# Designing a minibinder against GpW

The target is the GpW protein from Caulobacterales, and the sequence shown may be one domain of it. The site is a mostly helical surface, with small and nonpolar side chains flanked by charged ones. Every structure here is computed, so read each effect on binding as a prediction rather than a measurement.

Target sequence: MTEAELNAGIDALTAAIASGELKVSYAGRTVEYRSIDELIRARDVLRGDLGRLSSNGVQRSRIIKTTVLM

Starting 76-residue minibinder: MTIPKKAAIILKAADKNPGPFGNLRKKVEKAESTASQGQTKTAETIVDKFVKNFKKNAKKMDDKPAKKLAKELDKA

Predicted structure:
Amino acid sequence: MTEAELNAGIDALTAAIASGELKVSYAGRTVEYRSIDELIRARDVLRGDLGRLSSNGVQRSRIIKTTVLM
Amino acid sequence: MTIPKKAAIILKAADKNPGPFGNLRKKVEKAESTASQGQTKTAETIVDKFVKNFKKNAKKMDDKPAKKLAKELDKA
């Protein structure tokens, strides 16, 4: 996915979480999620993907700040 | 109290963050349309319900703008 598509998806999922809507459209598709927790997990995936695209060099510190949020 | 104050707070937040709060903006606009048709009690119930749901979900979102909005709505 492009950076623009990732940002649009993150915004769409955030809006859905805020409103409690489980049906989300982004990147030319519509997905119905089972729960708010699933929406949050999907957004976390897209945020991770965006972070990897933002890295101009793969030599950034390998301390992965991936917090497993409970 | 009241729909106009909470609606104004939400619309102002959605102006600053139109992506994250775009769905809430739509819900406010629908509630305002319902009230303008004379169904003010129904519109109030709709706003109370989606505001309550938003505050619950904001605890899970870990977003500063969402936490700020939830606090502002609690004060209204």
């Amino acid at each position: 996915m492009t950076e623009a598509e990732l940002n649009a998806g993150i915004d769409a999922l955030t809006a859905a979480i805020a409103s409690g809507e489980l049906k989300v459209s982004y990147a030319g598709r519509t997905v119905e999620y089972r729960s708010i927790d699933e929406l949050i997990r999907a957004r976390d995936v897209l945020r991770g993907d965006l972070g990897r695209l933002s890295s101009n060099g793969v030599q950034r510190s390998r301390i992965i700040k991936t917090t497993v949020l409970m | 109290m009241t729909i106009p104050k909470k609606a104004a707070i939400i619309l102002k937040a959605a102006d600053k963050n139109p992506g994250p709060f775009g769905n809430l903006r739509k819900k406010v606009e629908k509630a305002e349309s319902t009230a303008s048709q004379g169904q003010t009690k129904t519109a109030e119930t709709i706003v109370d319900k989606f505001v309550k749901n938003f505050k619950k979900n904001a605890k899970k979102m870990d977003d500063k703008p969402a936490k700020k909005l939830a606090k502002e709505l609690d004060k209204a």

At the start, the binder's P20, in a loop, rests on target T14. From helix 2, N23, L24 and K27 cover target A15, A18 and S19. From helix 3, F54, N57 and M61 gather around target I17 and A18, while K60 and the loop residue D63 form salt bridges. Each round alters the incumbent, the best design so far.

## Helix 2 and the end of helix 3

Would N23->F with M61->Q tighten or loosen the grip on the target? Loosen it greatly, the prediction says. N23 hydrogen-bonds to target S19, and M61 lies against target I17 and A18. The variant has no reliable modelled placement, and this round cannot divide the blame between the substitutions.

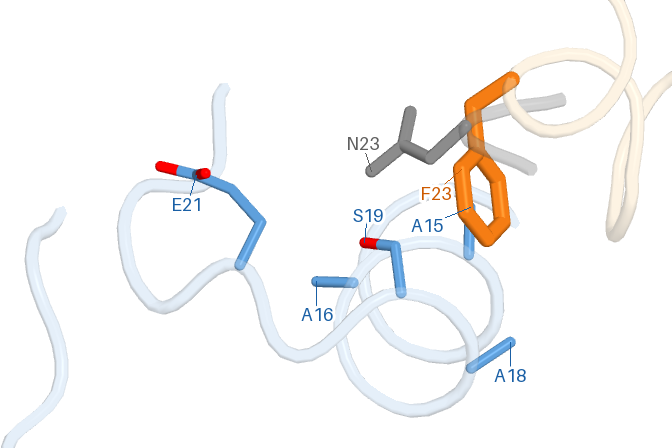
N23->F, laid onto the earlier design's pose, with the old side chain gray, the new one orange and target A15, A18 and S19 among the blue residues. These views use one predicted model apiece and draw its polar contacts as dashes; the text counts only contacts that most of the models share.

With D63->I, is binding tightened or loosened? Tightened, by the look of the model, and this becomes the incumbent. The loop aspartate gives up salt bridges to target R43 and R47, and isoleucine only grazes target T14. Nearby, binder D62 takes over the bridge to R47, M61 reaches T14, and K60 gains a backbone hydrogen bond to R43. This rearrangement may outweigh the losses, which include K60's bridge to target D37.

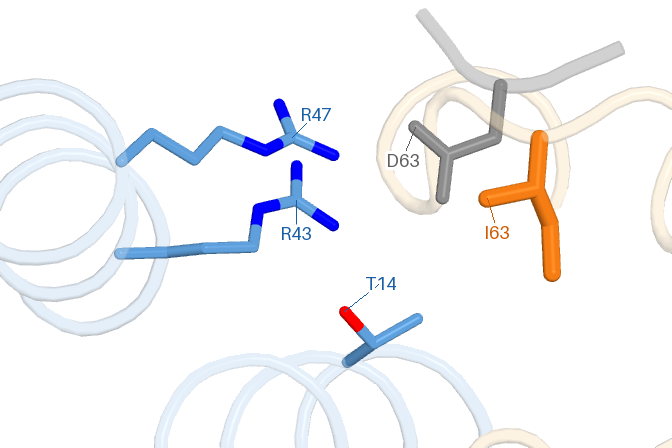
D63->I beside target T14, R43 and R47.

## Helix 2, its loop and its neighbors

Is the variant with N23->W and L24->I a stronger binder than the incumbent, or a weaker one? A far weaker one, as computed. In the incumbent, N23 hydrogen-bonds to the target's A15 backbone, S19 and E21, while L24 leans on target A18. No dependable pose emerges for the variant. Tryptophan may fit poorly in this polar niche, though L24->I could contribute.

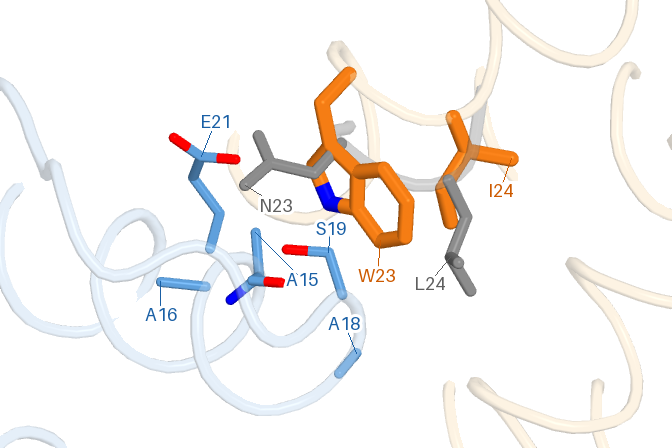
N23->W and L24->I near target A15, A18, S19 and E21.

Would N23->Y with N53->H strengthen or weaken the hold? It is predicted to weaken sharply. Tyrosine touches target A15, A18 and S19 but makes none of asparagine's hydrogen bonds. On helix 3, position 53 moves its hydrogen bond from the backbone of target S19 to that of A18. Binder N57 gains contact with A18, but L24 and F54 lose it, and K27 loses a salt bridge to target E21. Either substitution could be responsible.

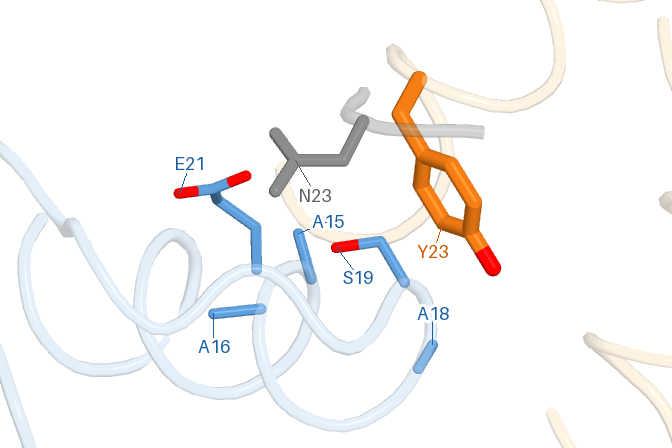
N23->Y facing target A15, A18, S19 and E21.

With P20->R, does binding tighten or loosen? It loosens a great deal in the model. Arginine keeps the loop's contacts with target D11 and T14 and adds a salt bridge to D11, while binder K27 loses its bridge to target E21. Proline's rigidity just before helix 2 may be worth more than the new charge pair.

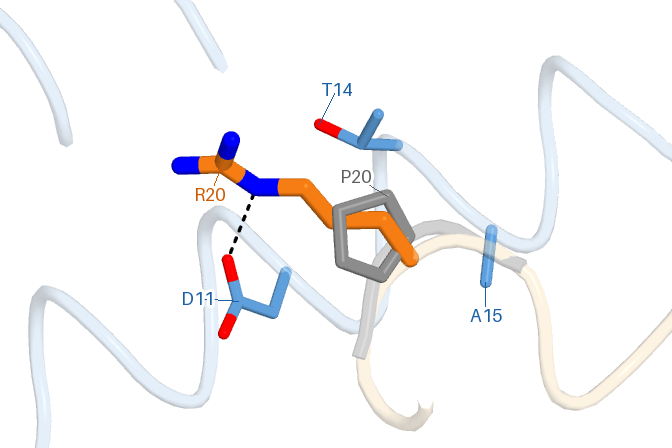
P20->R beside target D11, T14 and A15.

## The face of helix 3

Does N57->W with K60->M make a stronger or a weaker binder? A much weaker one is expected. N57 hydrogen-bonds to the backbone of target I17, and K60 lies along target I40. The variant cannot be placed with confidence. Swapping a compact amide for a bulky ring is a plausible cause, but the two effects are not separated.

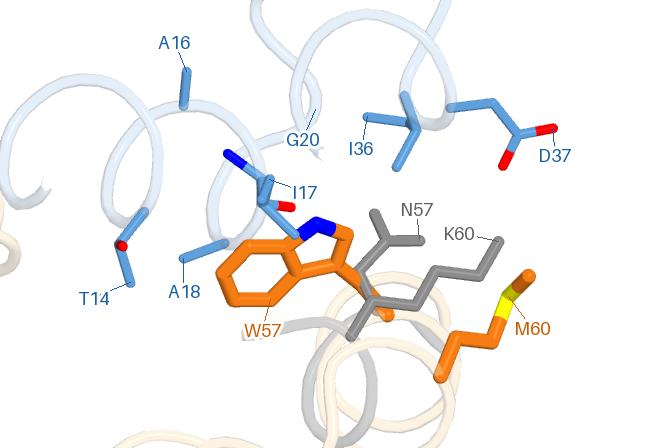
N57->W and K60->M, laid onto the earlier design's pose, near target I17, I36 and D37.

Would M61->Q alone tighten or loosen the grip? Loosen it severely, by prediction. Methionine nestles against target T14, I17 and A18, and with glutamine no convincing complex forms. Glutamine is similar in size and could offer the same backbone hydrogen bond to target R43, so the likely problem is a polar tip on a largely nonpolar patch.

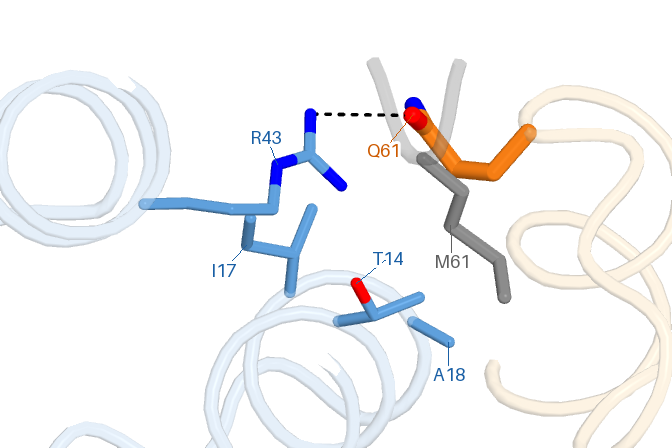
M61->Q with target T14, I17, A18 and R43.

## Around the target's A15

With N23->V, is binding tightened or loosened? Greatly loosened, as modelled. Valine still sits against target A15 and S19, but the hydrogen bonds to A15, S19 and E21 disappear. Because valine is small and is the only change, this suggests that position 23 needs its polar amide as well as a modest size.

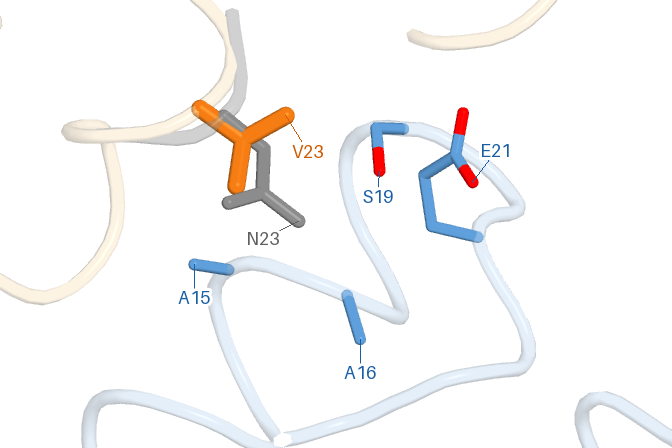
N23->V beside target A15, A16, S19 and E21.

Which better describes the variant with N23->Y and N57->V, stronger or weaker? Far weaker, the calculation indicates. Both asparagines hydrogen-bond to the target's backbone, at A15 and I17 respectively. The variant finds no trustworthy pose, plausibly because helices 2 and 3 each lose a polar anchor.

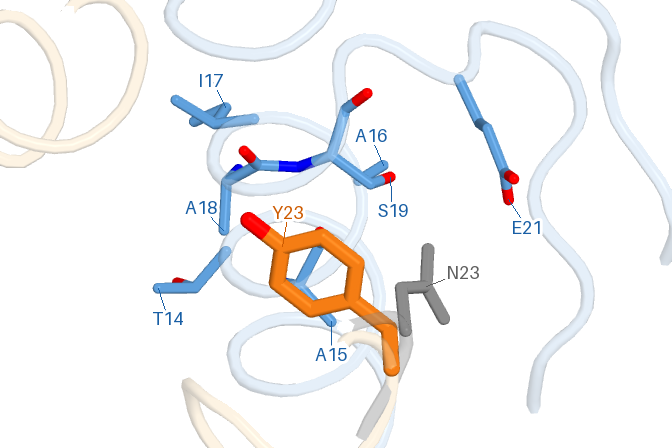
N23->Y, laid onto the earlier design's pose, near target A15, I17 and S19.

Would T2->P with G22->L tighten or loosen the hold? Tighten it, the model predicts, and both join D63->I in the incumbent. Position 2, in a loop, has no lasting contact with the target before or after. Position 22, on helix 2, only brushes target A15 either way. The contacts do not explain the gain. Leucine favors a helix more than glycine does, but neither substitution is tested alone.

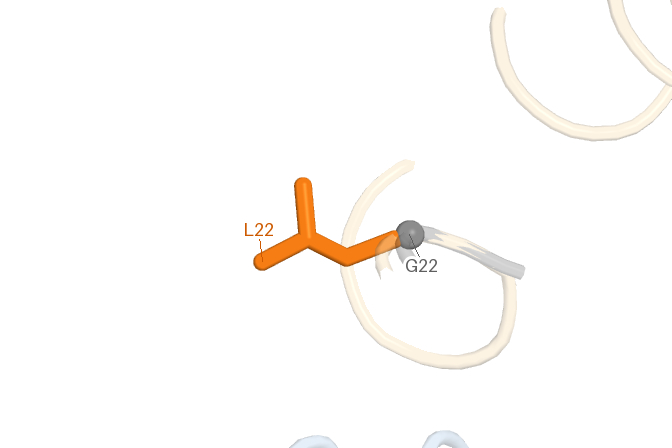
G22->L, with no target residue near enough to be drawn.

With G19->L and M61->Q, does binding grow tighter or looser? Much looser, by prediction. The loop residue G19 only skims target D11 and A15, whereas M61 covers target T14, I17 and A18. The variant has no clear docking position. Since M61->Q alone does similar damage, little can be learned about G19->L.

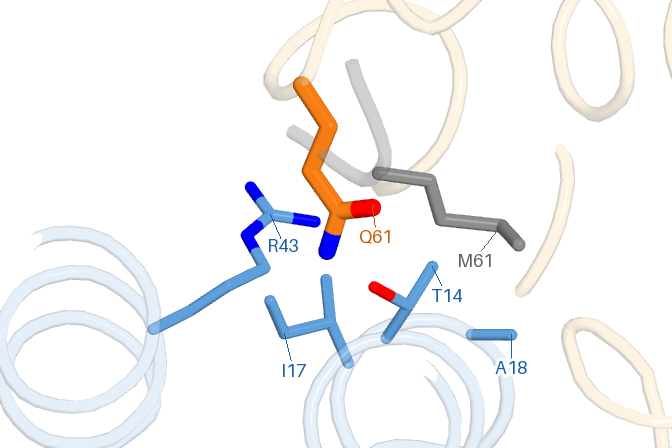
M61->Q, laid onto the earlier design's pose, with target T14, I17, A18 and R43.

## Both helices around the target's I17 to S19

Does L22->M with N57->E give a stronger binder than the incumbent, or a weaker one? The computed answer is far weaker. L22 is at the fringe of target A15, while N57 bonds to the backbone of target I17. The new contacts are uncertain, as no pose is reliable. Charged glutamate cannot donate a hydrogen bond as asparagine can, which may matter, though L22->M is not ruled out.

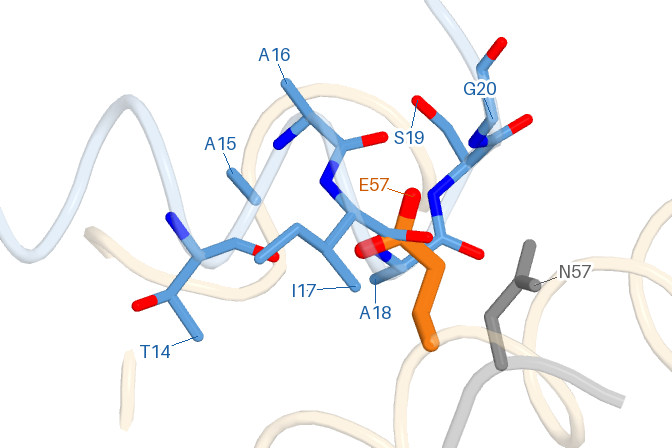
N57->E, laid onto the earlier design's pose, near target I17, A18 and G20.

Would N23->Y with F54->Y tighten or loosen the grip? Loosen it markedly, in the model. Y23 touches target A15, A16 and E21 but forfeits the hydrogen bonds to A15 and S19. Position 54 stays against target A18, while binder N57 stops packing against target I17. The result fits the other changes at 23, although the added hydroxyl at 54 may play a part.

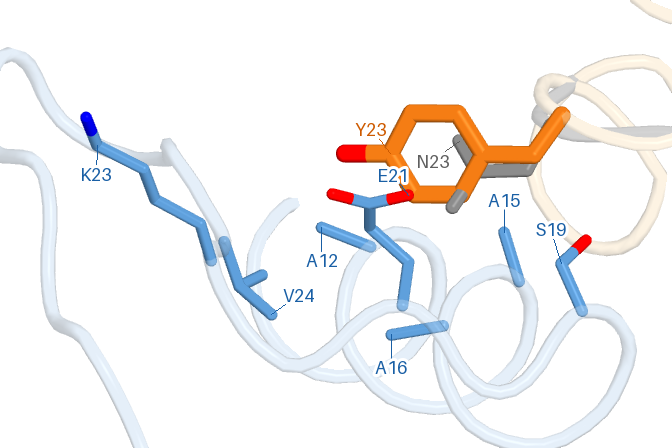
N23->Y among target A15, A16, S19 and E21.

With L24->G and K60->R, is binding tightened or loosened? Loosened, as predicted, though less than in the earlier setbacks. Glycine loses leucine's contact with target A18. Arginine keeps target I40, reaches I36 and forms a salt bridge with D37, and binder F50 and F54 gain contacts too. Lost packing and a more flexible helix 2 may outweigh these additions, but neither substitution is isolated.

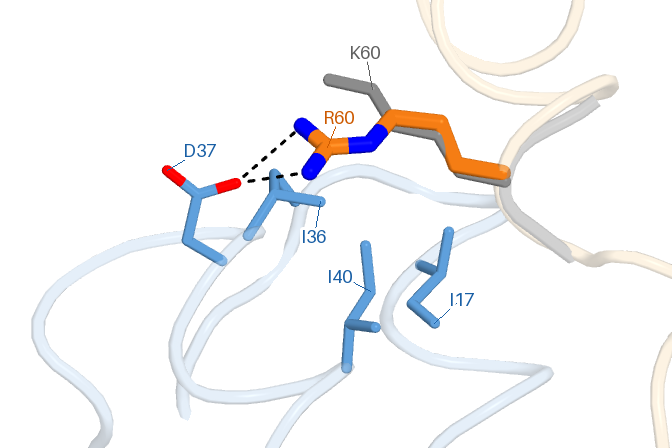
K60->R beside target I17, I36, D37 and I40.

Is the variant with K60->Y and M61->W a stronger binder or a weaker one? A much weaker one, as modelled. Flexible K60 and M61 fit against target I40 and the patch around I17 respectively, and the aromatic pair yields no credible pose. The rings may be too bulky or rigid for this end of helix 3.

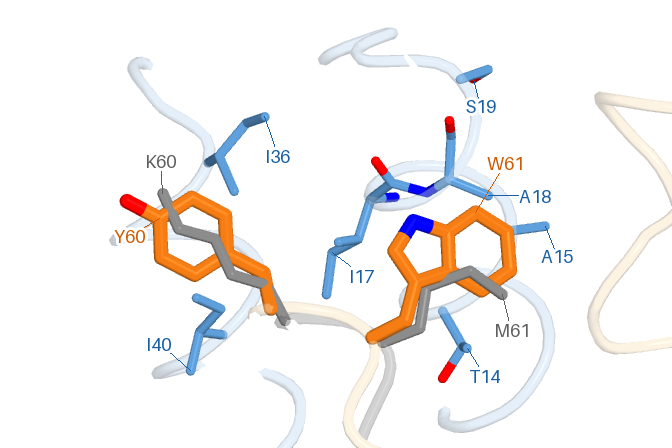
K60->Y and M61->W, laid onto the earlier design's pose, near target T14, I17, A18 and I40.

Would S36->Q with N53->I tighten or loosen the hold? Tighten it, by prediction, and both are kept. Position 36, on helix 2, makes no persistent target contact in either form. Position 53 trades a hydrogen bond to the backbone of target S19 for packing against that residue, while binder F54 loses target A18. That hydrogen bond appears dispensable, but the gain cannot be assigned to either substitution.

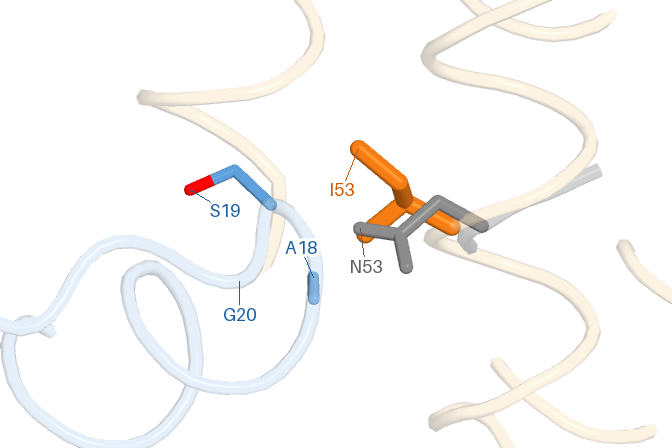
N53->I beside target A18, S19 and G20.

## The whole interface

The best design carries T2->P, G22->L, S36->Q, N53->I and D63->I. It is predicted to bind far better than the start, with a confidently modelled interface.

Final sequence: MPIPKKAAIILKAADKNPGPFLNLRKKVEKAESTAQQGQTKTAETIVDKFVKIFKKNAKKMDIKPAKKLAKELDKA

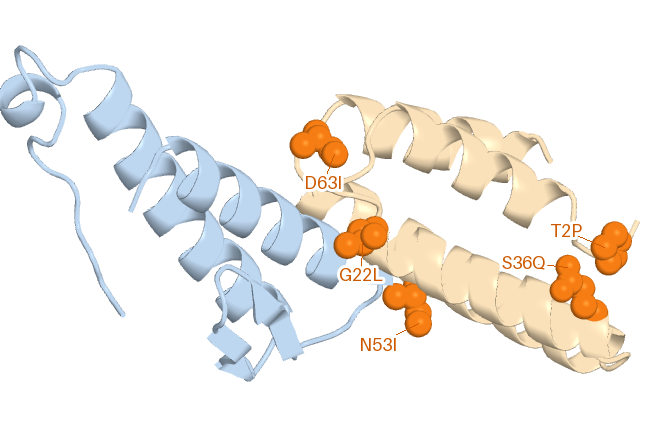
The final complex, with the target pale blue, the binder pale orange and side chains that differ from the start as orange spheres.

What does this target want from a binder? The predictions favor asparagine at 23, hydrogen-bonding to target A15 and S19, and flexible, nonpolar methionine at 61, against target T14, I17 and A18. They also favor proline at 20, beside target D11 and T14. Asparagine at 57, bonded to the backbone of target I17, and leucine at 24, on target A18, look worth keeping, though that evidence comes from paired substitutions.

Around this center, the favored design pairs binder K27 with target E21 and binder D62 with target R47, and rests K60 and I53 on target I40 and S19. Isoleucine is preferred to aspartate at 63. The predictions argue against aromatic residues or valine at 23, glutamine at 61, and large rings at 60 and 61 together. They also give no reason to pursue an extra salt bridge at the expense of the surrounding fit.